# Reading a nanobody interface on a cupin domain, one swap at a time

The nanobody covered a patch of strands and loops on a cupin domain-containing protein from an Actinomycetes bacterium. Valines, glycines and prolines made up the nonpolar part of this surface, with glutamates, arginines and a serine around them. All structures and effects described here came from computation, with nothing measured at the bench.

Target sequence: MTSYRLVDAADFEGRRKPVARELGARAVKLNQFDSQPGQGGHEHDERESGQEEVYVALRGSGVLRVDGEEVPLEPGRYVLVEPEATRQVVAGPEGLSYAVVGAVVESGS

Starting nanobody: QVQLQESGGGLVQAGGSLRLSCAASGNISKIVYVGWYRQAPGKEREFVAAISRRGTAYYADSVKGRFTISRDNAKNTVYLQMNSLKPEDTAVYYCASIARNYWGQGTQVTVSS

In silico complex, binder last:
Amino acid sequence: MTSYRLVDAADFEGRRKPVARELGARAVKLNQFDSQPGQGGHEHDERESGQEEVYVALRGSGVLRVDGEEVPLEPGRYVLVEPEATRQVVAGPEGLSYAVVGAVVESGS
Amino acid sequence: QVQLQESGGGLVQAGGSLRLSCAASGNISKIVYVGWYRQAPGKEREFVAAISRRGTAYYADSVKGRFTISRDNAKNTVYLQMNSLKPEDTAVYYCASIARNYWGQGTQVTVSS
């Protein structure tokens, strides 16, 4: 199939699944994370990359902390985070599978 | 910043009951998950129960059916009702904000056989 590529989450080992990289995507960043109960990612920002990011829960539930504020992350909720905001995801008691979709904010800067 | 203070621990006979309280100094509704953890001497902290802002409760298998967690946002308090207590429930019980990994000072629960 020359017009598309696919990968399954099951093809990855570990918590972080660099889906867009494995697909060979050139413009869109997409990582999936499968976090155990209470497991947190690193607190960070995307200031250097300039990427805005959308956080999407796939299964379970958790918390997205943005600049110290707790935002519930659950299926059906979508959260846009500006590049300069400090963020961290922490899985809730049942665990959390989530995706982060990122792209560089337009060059009008 | 919300601070958490546990109370209600003590000594109880096996089969008895205790109710633990976790009082928050600030607006507990800004905390999505409040949980109870316990640590017996020489052991790692283990999850006991948690409750979401919306009231969804979660339990470790070892306490399911015996413990009930509840949340009163108006009083800034979370409760853990512990029934049918067993000697293996003996531990220091901590109230925590799961996402912030903040713990209270702990309250001792001792269950005698």
């Amino acid at each position: 199939m020359t017009s598309y590529r696919l990968v399954d989450a099951a093809d990855f080992e570990g918590r972080r699944k660099p889906v867009a990289r494995e697909l060979g995507a050139r413009a869109v960043k997409l990582n999936q994370f499968d976090s155990q109960p209470g497991q947190g990612g690193h607190e960070h920002d995307e200031r250097e990359s300039g990427q805005e990011e959308v956080y999407v829960a796939l299964r379970g539930s958790g918390v997205l902390r943005v600049d110290g504020e707790e935002v519930p992350l659950e299926p059906g909720r979508y959260v846009l985070v500006e590049p300069e905001a400090t963020r961290q995801v922490v899985a809730g008691p049942e665990g959390l599978s989530y995706a982060v979709v990122g792209a560089v904010v337009e060059s009008g800067s | 910043q919300v601070q958490l203070q546990e109370s209600g621990g003590g000594l109880v006979q096996a089969g008895g009951s205790l109710r633990l309280s976790c009082a928050a100094s600030g607006n507990i509704s800004k905390i999505v998950y409040v949980g109870w953890y316990r640590q017996a001497p020489g052991k790692e902290r283990e999850f006991v129960a948690a409750i979401s802002r919306r009231g969804t409760a979660y339990y470790a298998d070892s306490v399911k059916g015996r413990f009930t967690i509840s949340r009163d946002n108006a009083k800034n308090t979370v409760y853990l009702q512990m029934n049918s207590l067993k000697p293996e429930d003996t531990a220091v019980y901590y109230c925590a904000s799961i996402a912030r990994n903040y713990w209270g000072q702990g309250t001792q629960v001792t269950v005698s056989s």

Residues are numbered sequentially along each chain, without an antibody numbering scheme. In the starting model, the binder's CDR1 lay over target Val63 and its neighbours, CDR2 reached target Pro72, Glu74, Pro93 and Glu94, and CDR3 met target Val63, Glu70, Val90 and Pro93. Each mutant was made from the running best and compared with it.

## CDR1 and CDR3 around target Glu70

The I31W swap in CDR1 was predicted to be tolerated, scoring about level with the start. The binder's Ile31 only grazed target Glu70, and the much larger tryptophan did no more. Its ring apparently found no useful surface to cover, and the starting design remained the running best.

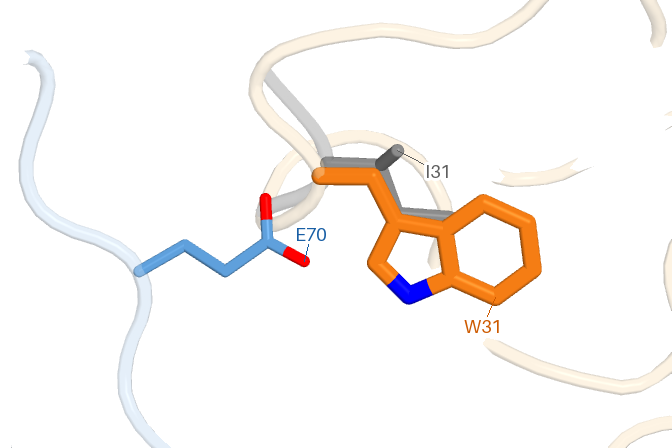
The I31W swap beside target Glu70, with the old side chain in gray, the new one in orange and the target in blue. Dashes in these pictures mark polar contacts in a single prediction; the text follows the consensus of the predictions, so the two can differ.

For S97N in CDR3, the predicted effect was positive. Binder Ser97 had hardly reached target Glu70, whereas the longer asparagine formed a hydrogen bond to it. An amide is a good donor for a carboxylate, and this link may also have settled the loop: binder Ile98 gained contact with target Gly92, and binder Ala99 gained a backbone hydrogen bond to target Arg65. Asn97 was carried forward.

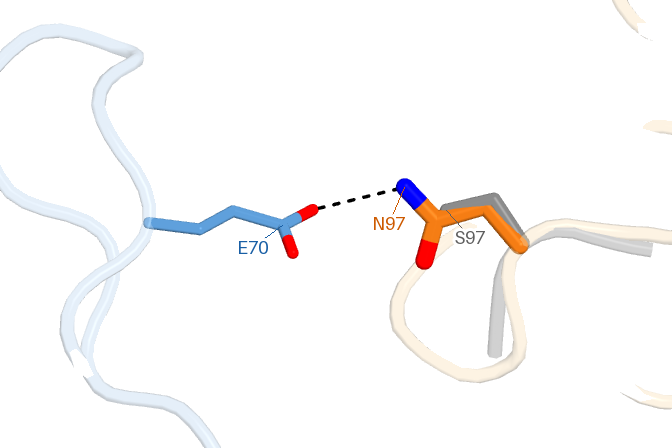
The S97N swap, shown with target Glu70.

The V32H mutant, in CDR1, scored below the running best. Binder Val32 had rested against target Val63, Glu70 and Pro72, with a backbone hydrogen bond to Glu70. Histidine kept all of this except the packing on Glu70. Nearby, binder Tyr33 gained a hydrogen bond to the backbone of target Gly62, but binder Ile98 came away from target Gly92 and Pro93. The larger, more polar ring probably shifted how the loops sat, and valine stayed.

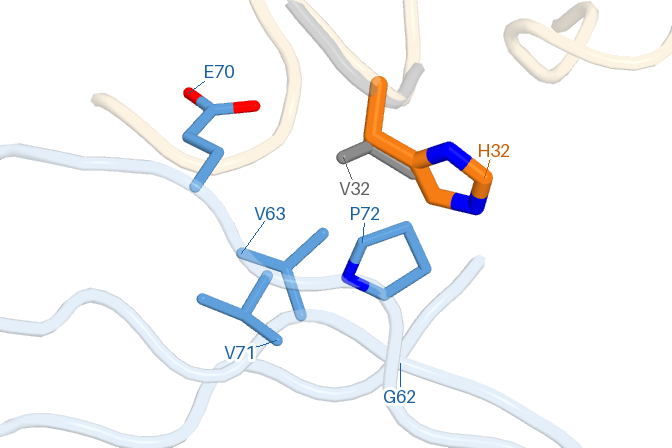
The V32H swap among target Gly62, Val63, Glu70, Val71 and Pro72.

## CDR2 at target Pro72 and Glu74

In CDR2, R54W was predicted to be severely damaging. Binder Arg54 had formed a salt bridge with target Glu74, and with tryptophan there the nanobody could not be placed reliably on the target. Loss of the charge pair was a plausible cause, although there were no dependable new contacts to inspect.

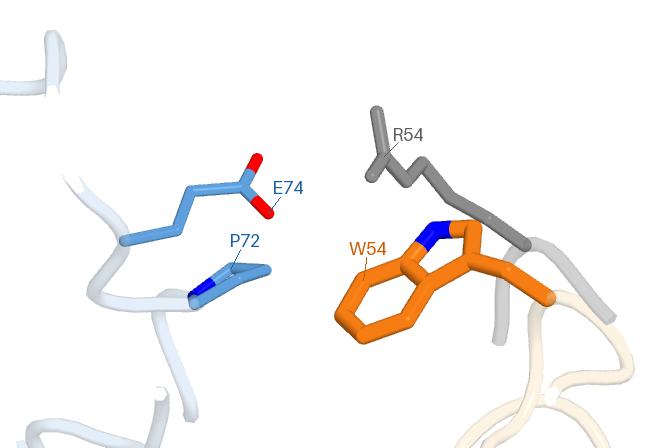
The R54W swap near target Pro72 and Glu74.

Next door, R53Y scored far above the running best. Binder Arg53 had simply leaned on target Pro72. Tyrosine kept that contact and added a hydrogen bond to target Glu74. Aromatic rings tend to stack well against proline, so the gain could have come from the ring, the new bond or both. Tyr53 joined Asn97 in the running best.

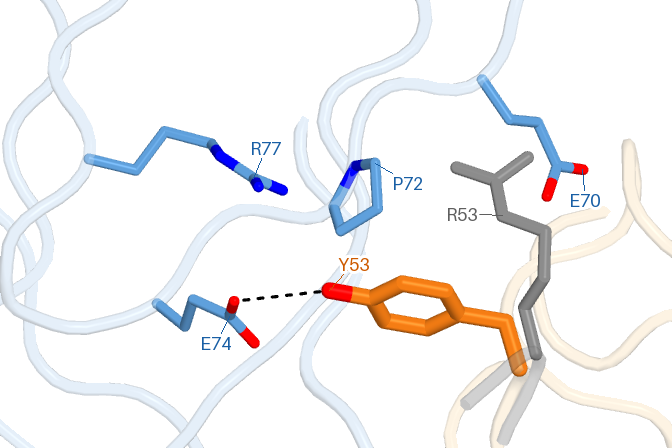
The R53Y swap with target Glu70, Pro72, Glu74 and Arg77.

## The surfaces around target Pro93 and Pro72

The predicted effect of I98V in CDR3 was negative. Binder Ile98 had covered target Gly92 and Pro93, while valine, one carbon smaller, only brushed target Val90 and Ala91. The salt bridge from binder Arg100 to target Glu70 also disappeared. The shorter side chain seemed unable to reach across to the target loop, so isoleucine was kept.

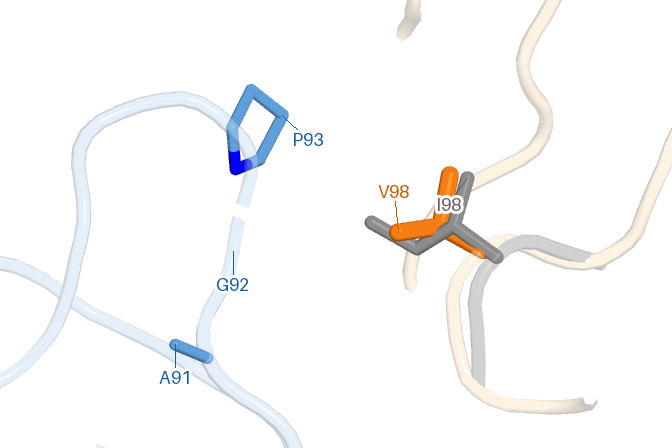
The I98V swap beside target Ala91, Gly92 and Pro93.

With Y33N in CDR1, the design scored far below the running best. Binder Tyr33 had spread over target Gly62, Val63, Gly92 and Pro93 and hydrogen-bonded to Ser61. The asparagine mutant had no trustworthy binding arrangement. Glycines leave backbone exposed for a flat ring to lie on, and a small polar amide was probably a poor substitute.

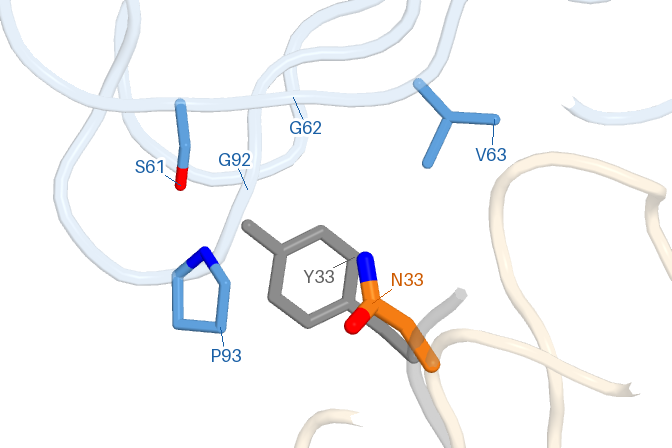
The Y33N swap laid onto the earlier design's pose, with target Ser61, Gly62, Val63, Gly92 and Pro93.

Back in CDR2, Y53N was predicted to be damaging. Where binder Tyr53 had lain against target Pro72 and bonded to Glu74, asparagine made only glancing contact with the proline. Binder Ile98 also lost target Gly92, and binder Arg100 lost its salt bridge to target Glu70. A hydrogen-bonding group apparently was not enough without the ring's reach and surface.

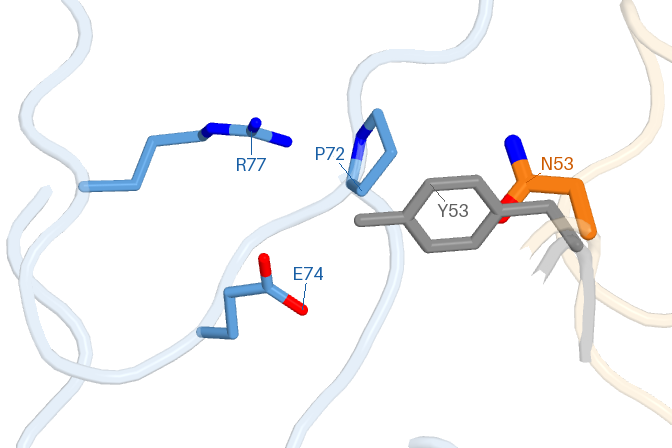
The Y53N swap facing target Pro72, Glu74 and Arg77.

The CDR3 swap A99L had a strongly negative predicted effect. Binder Ala99 had nestled against target Val63 and Val90, with its backbone hydrogen-bonded to target Arg65. The leucine mutant yielded no convincing complex. Leucine suits valine neighbours chemically, so the likelier problem was size, in a spot already well filled by a methyl group.

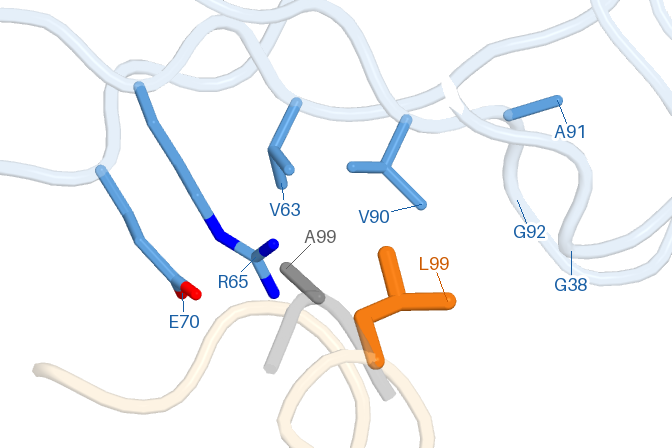
The A99L swap surrounded by target residues including Val63, Arg65, Glu70 and Val90.

The Y53H mutant scored about the same as the running best, which kept its tyrosine. Histidine still sat against target Pro72, but the hydrogen bond to target Glu74 was gone, as was the salt bridge between binder Arg100 and target Glu70. This was a useful comparison: both rings did well at this CDR2 position, while arginine and asparagine did less well. Ring packing on the proline therefore looked more important than the hydrogen bond.

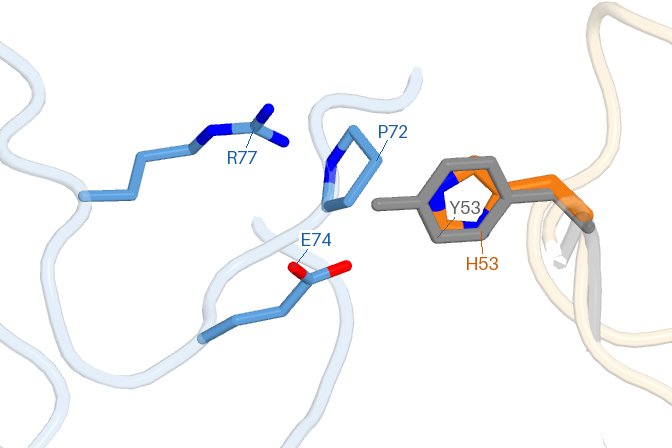
The Y53H swap with target Pro72, Glu74 and Arg77.

At the adjacent CDR2 position, R54M scored far below the running best. Binder Arg54 had paired with target Glu74 while sitting close to the like charge of target Arg77. Methionine offered a long, flexible chain without that repulsion, yet no reliable placement emerged. With two very different neutral replacements faring so poorly, the positive charge appeared to be worth more than the repulsion cost.

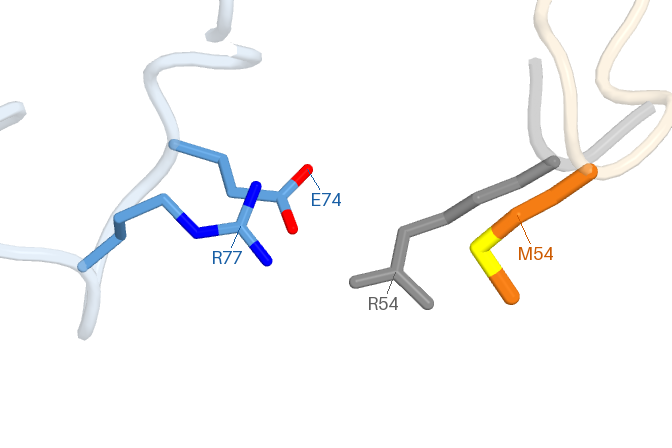
The R54M swap superimposed on the earlier design's pose, near target Glu74 and Arg77.

## CDR1 and CDR3 over target Val63

The Y33L swap in CDR1 was predicted to be highly damaging. Leucine held on to target Val63 and Pro93 but gave up tyrosine's contacts with Gly62 and Gly92 and its hydrogen bond to Ser61. The losses extended to CDR3, where binder Ile98 left target Gly92 and Pro93, and binder Ala99 left target Val90. Hydrophobicity alone seemed insufficient, perhaps because a branched chain could not cover the glycines as a flat ring did.

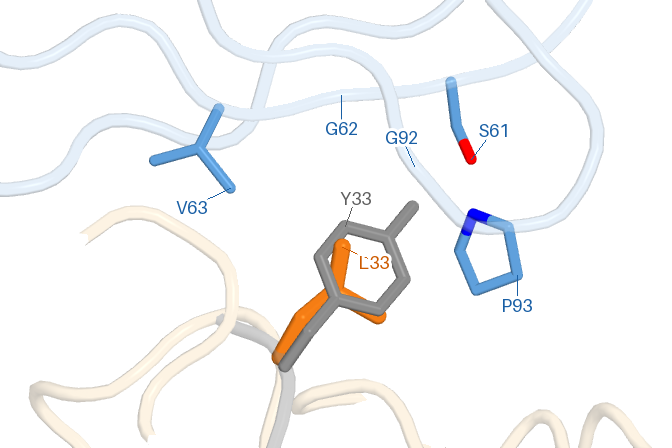
The Y33L swap over target Ser61, Gly62, Val63, Gly92 and Pro93.

A double mutant combined Y33H in CDR1 with R100K in CDR3, and its predicted effect was strongly negative. Binder Tyr33 had covered the glycine-rich patch. Binder Arg100 had formed a salt bridge with target Glu70, bonded to the backbone of target Gly68 and lain against target Arg65 despite their like charges. The mutant's position on the target was too uncertain to read contacts from. Histidine is smaller and more polar than tyrosine, and lysine offers fewer hydrogen bonds than arginine, so either swap or both could have been responsible.

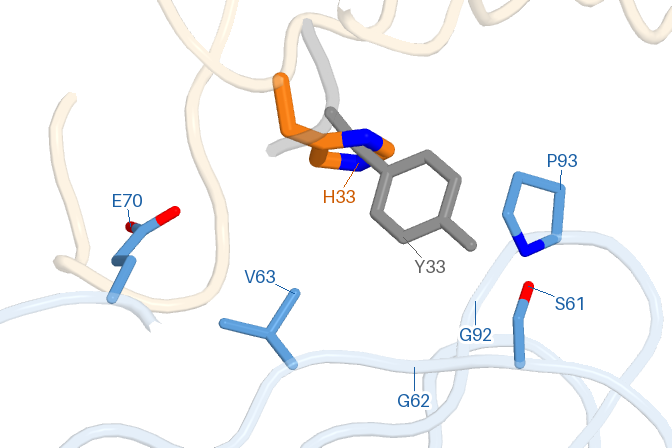
The Y33H swap laid onto the earlier design's pose, with target Ser61, Gly62, Val63, Glu70, Gly92 and Pro93.

The V32A mutant in CDR1 scored far below the running best. Binder Val32 had bridged target Val63 and Pro72, and the alanine version gave no dependable docking. Alanine could in principle have made the same backbone hydrogen bond to target Glu70, which pointed to the missing methyl groups. Taken with the histidine result, this suggested a site sized for a compact, branched, nonpolar side chain.

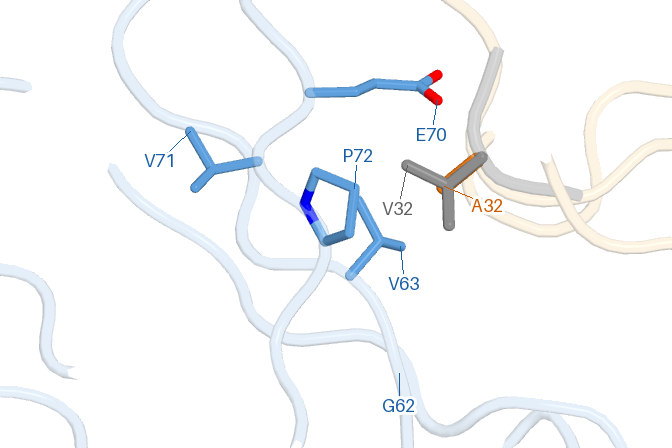
The V32A swap among target Gly62, Val63, Glu70, Val71 and Pro72.

Together, the CDR1 swaps I31W and Y33F were predicted to be advantageous. Binder Trp31 only skimmed target Glu70, as isoleucine had. Binder Phe33 lost the hydrogen bond to target Ser61 but preserved the ring contacts with Gly62, Val63, Gly92 and Pro93. In CDR3, Ile98 moved from target Gly92 and Pro93 to Gly38 and Val90, and Arg100 gained packing against target Glu70.

The tyrosine hydroxyl was evidently dispensable in this combination. I31W had made no difference on the starting design, but Y33F was never tried alone, so the credit belonged to the pair. Both swaps entered the running best.

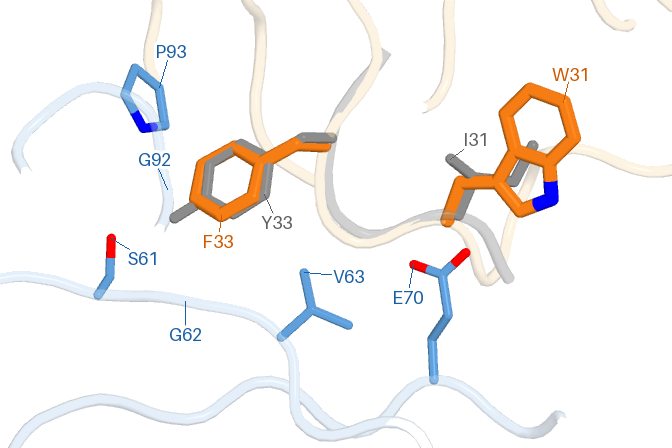
The Y33F and I31W swaps with target Ser61, Gly62, Val63, Glu70, Gly92 and Pro93.

For A99W in CDR3, the predicted effect was strongly negative. Tryptophan retained alanine's contacts with target Val63 and Val90, added Gly92 and Pro93, and hydrogen-bonded to the backbone of Ala91. However, binder Ile98 lost target Gly38 and Val90, and binder Arg100 lost its bond to the backbone of target Gly68. As with leucine, bulk was the probable trouble: the large side chain seemed to win its own contacts by displacing its neighbours. Alanine stayed.

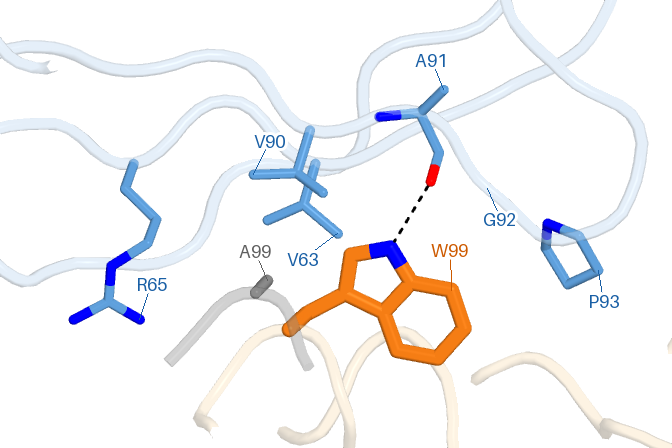
The A99W swap with target Val63, Arg65, Val90, Ala91, Gly92 and Pro93.

## The flanks at target Glu94 and Pro72

The CDR2 swap Y58R scored below the running best. Binder Tyr58 had rested on target Pro93 and Glu94. Arginine touched both and added a hydrogen bond to the Pro93 backbone, though it formed no salt bridge with the glutamate. The contacts did not explain the drop. A rigid ring may simply have suited the proline better than a flexible, charged chain.

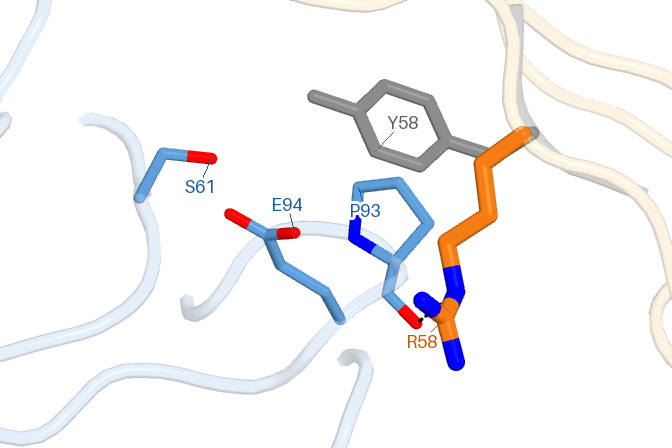
The Y58R swap near target Ser61, Pro93 and Glu94.

Pairing W31K in CDR1 with Y53V in CDR2 was predicted to be severely damaging. Binder Trp31 had been in marginal contact with target Glu70, while binder Tyr53 had lain on target Pro72 and hydrogen-bonded to both Glu74 and Arg77. No credible complex was obtained for the mutant. Losing the ring at position 53 fitted the earlier pattern, but neither swap was tested alone, so the lysine could have contributed too.

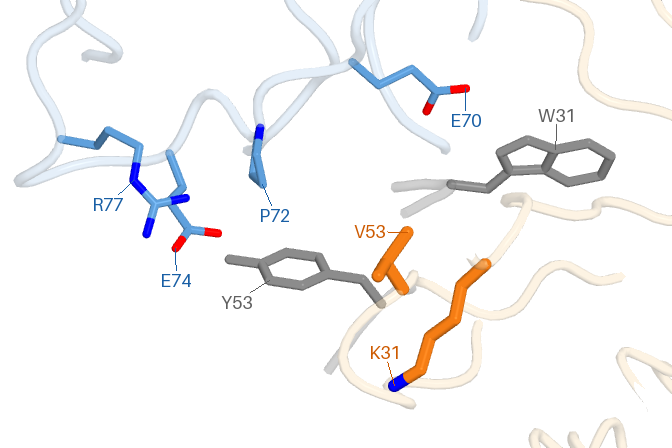
The Y53V and W31K swaps laid onto the earlier design's pose, with target Glu70, Pro72, Glu74 and Arg77.

## The interface as a whole

The best design overall carried I31W, Y33F, R53Y and S97N. It scored far above the starting nanobody, and its interface was predicted with confidence.

Final nanobody: QVQLQESGGGLVQAGGSLRLSCAASGNISKWVFVGWYRQAPGKEREFVAAISYRGTAYYADSVKGRFTISRDNAKNTVYLQMNSLKPEDTAVYYCANIARNYWGQGTQVTVSS

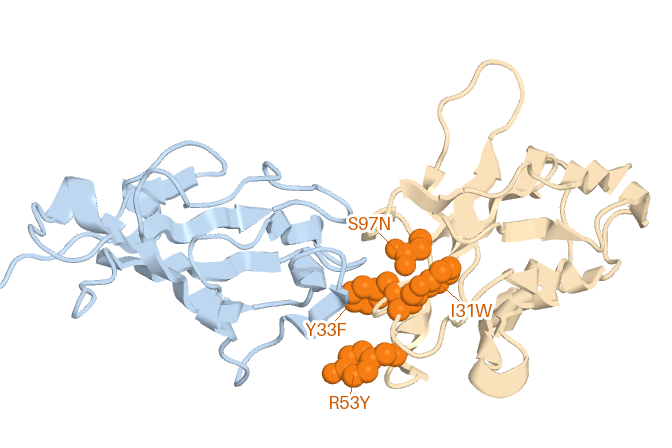
The whole final complex, with the target in pale blue, the binder in pale orange and the side chains that differ from the start as orange spheres.

The predictions favored a binder with a closely fitted nonpolar centre. That meant a six-membered aromatic ring at binder position 33 over target Gly62, Val63, Gly92 and Pro93, and valine at 32 against target Val63 and Pro72. In CDR3, they favored the reach of isoleucine at 98 and the small size of alanine at 99. On the flanks, they preferred rings against the target's prolines: tyrosine or histidine at binder position 53 for Pro72, and tyrosine at 58 for Pro93.

Among polar contacts, the predictions favored binder Arg54 paired with target Glu74 and binder Asn97 bonded to target Glu70. Binder Arg100 also engaged Glu70, but its contribution was never isolated, and position 31 accepted either isoleucine or tryptophan. The changes to avoid, for predicted binding, were neutralizing 54, giving up the ring at 33, 53 or 58, shrinking 32 or 98, putting histidine at 32, and adding bulk at 99.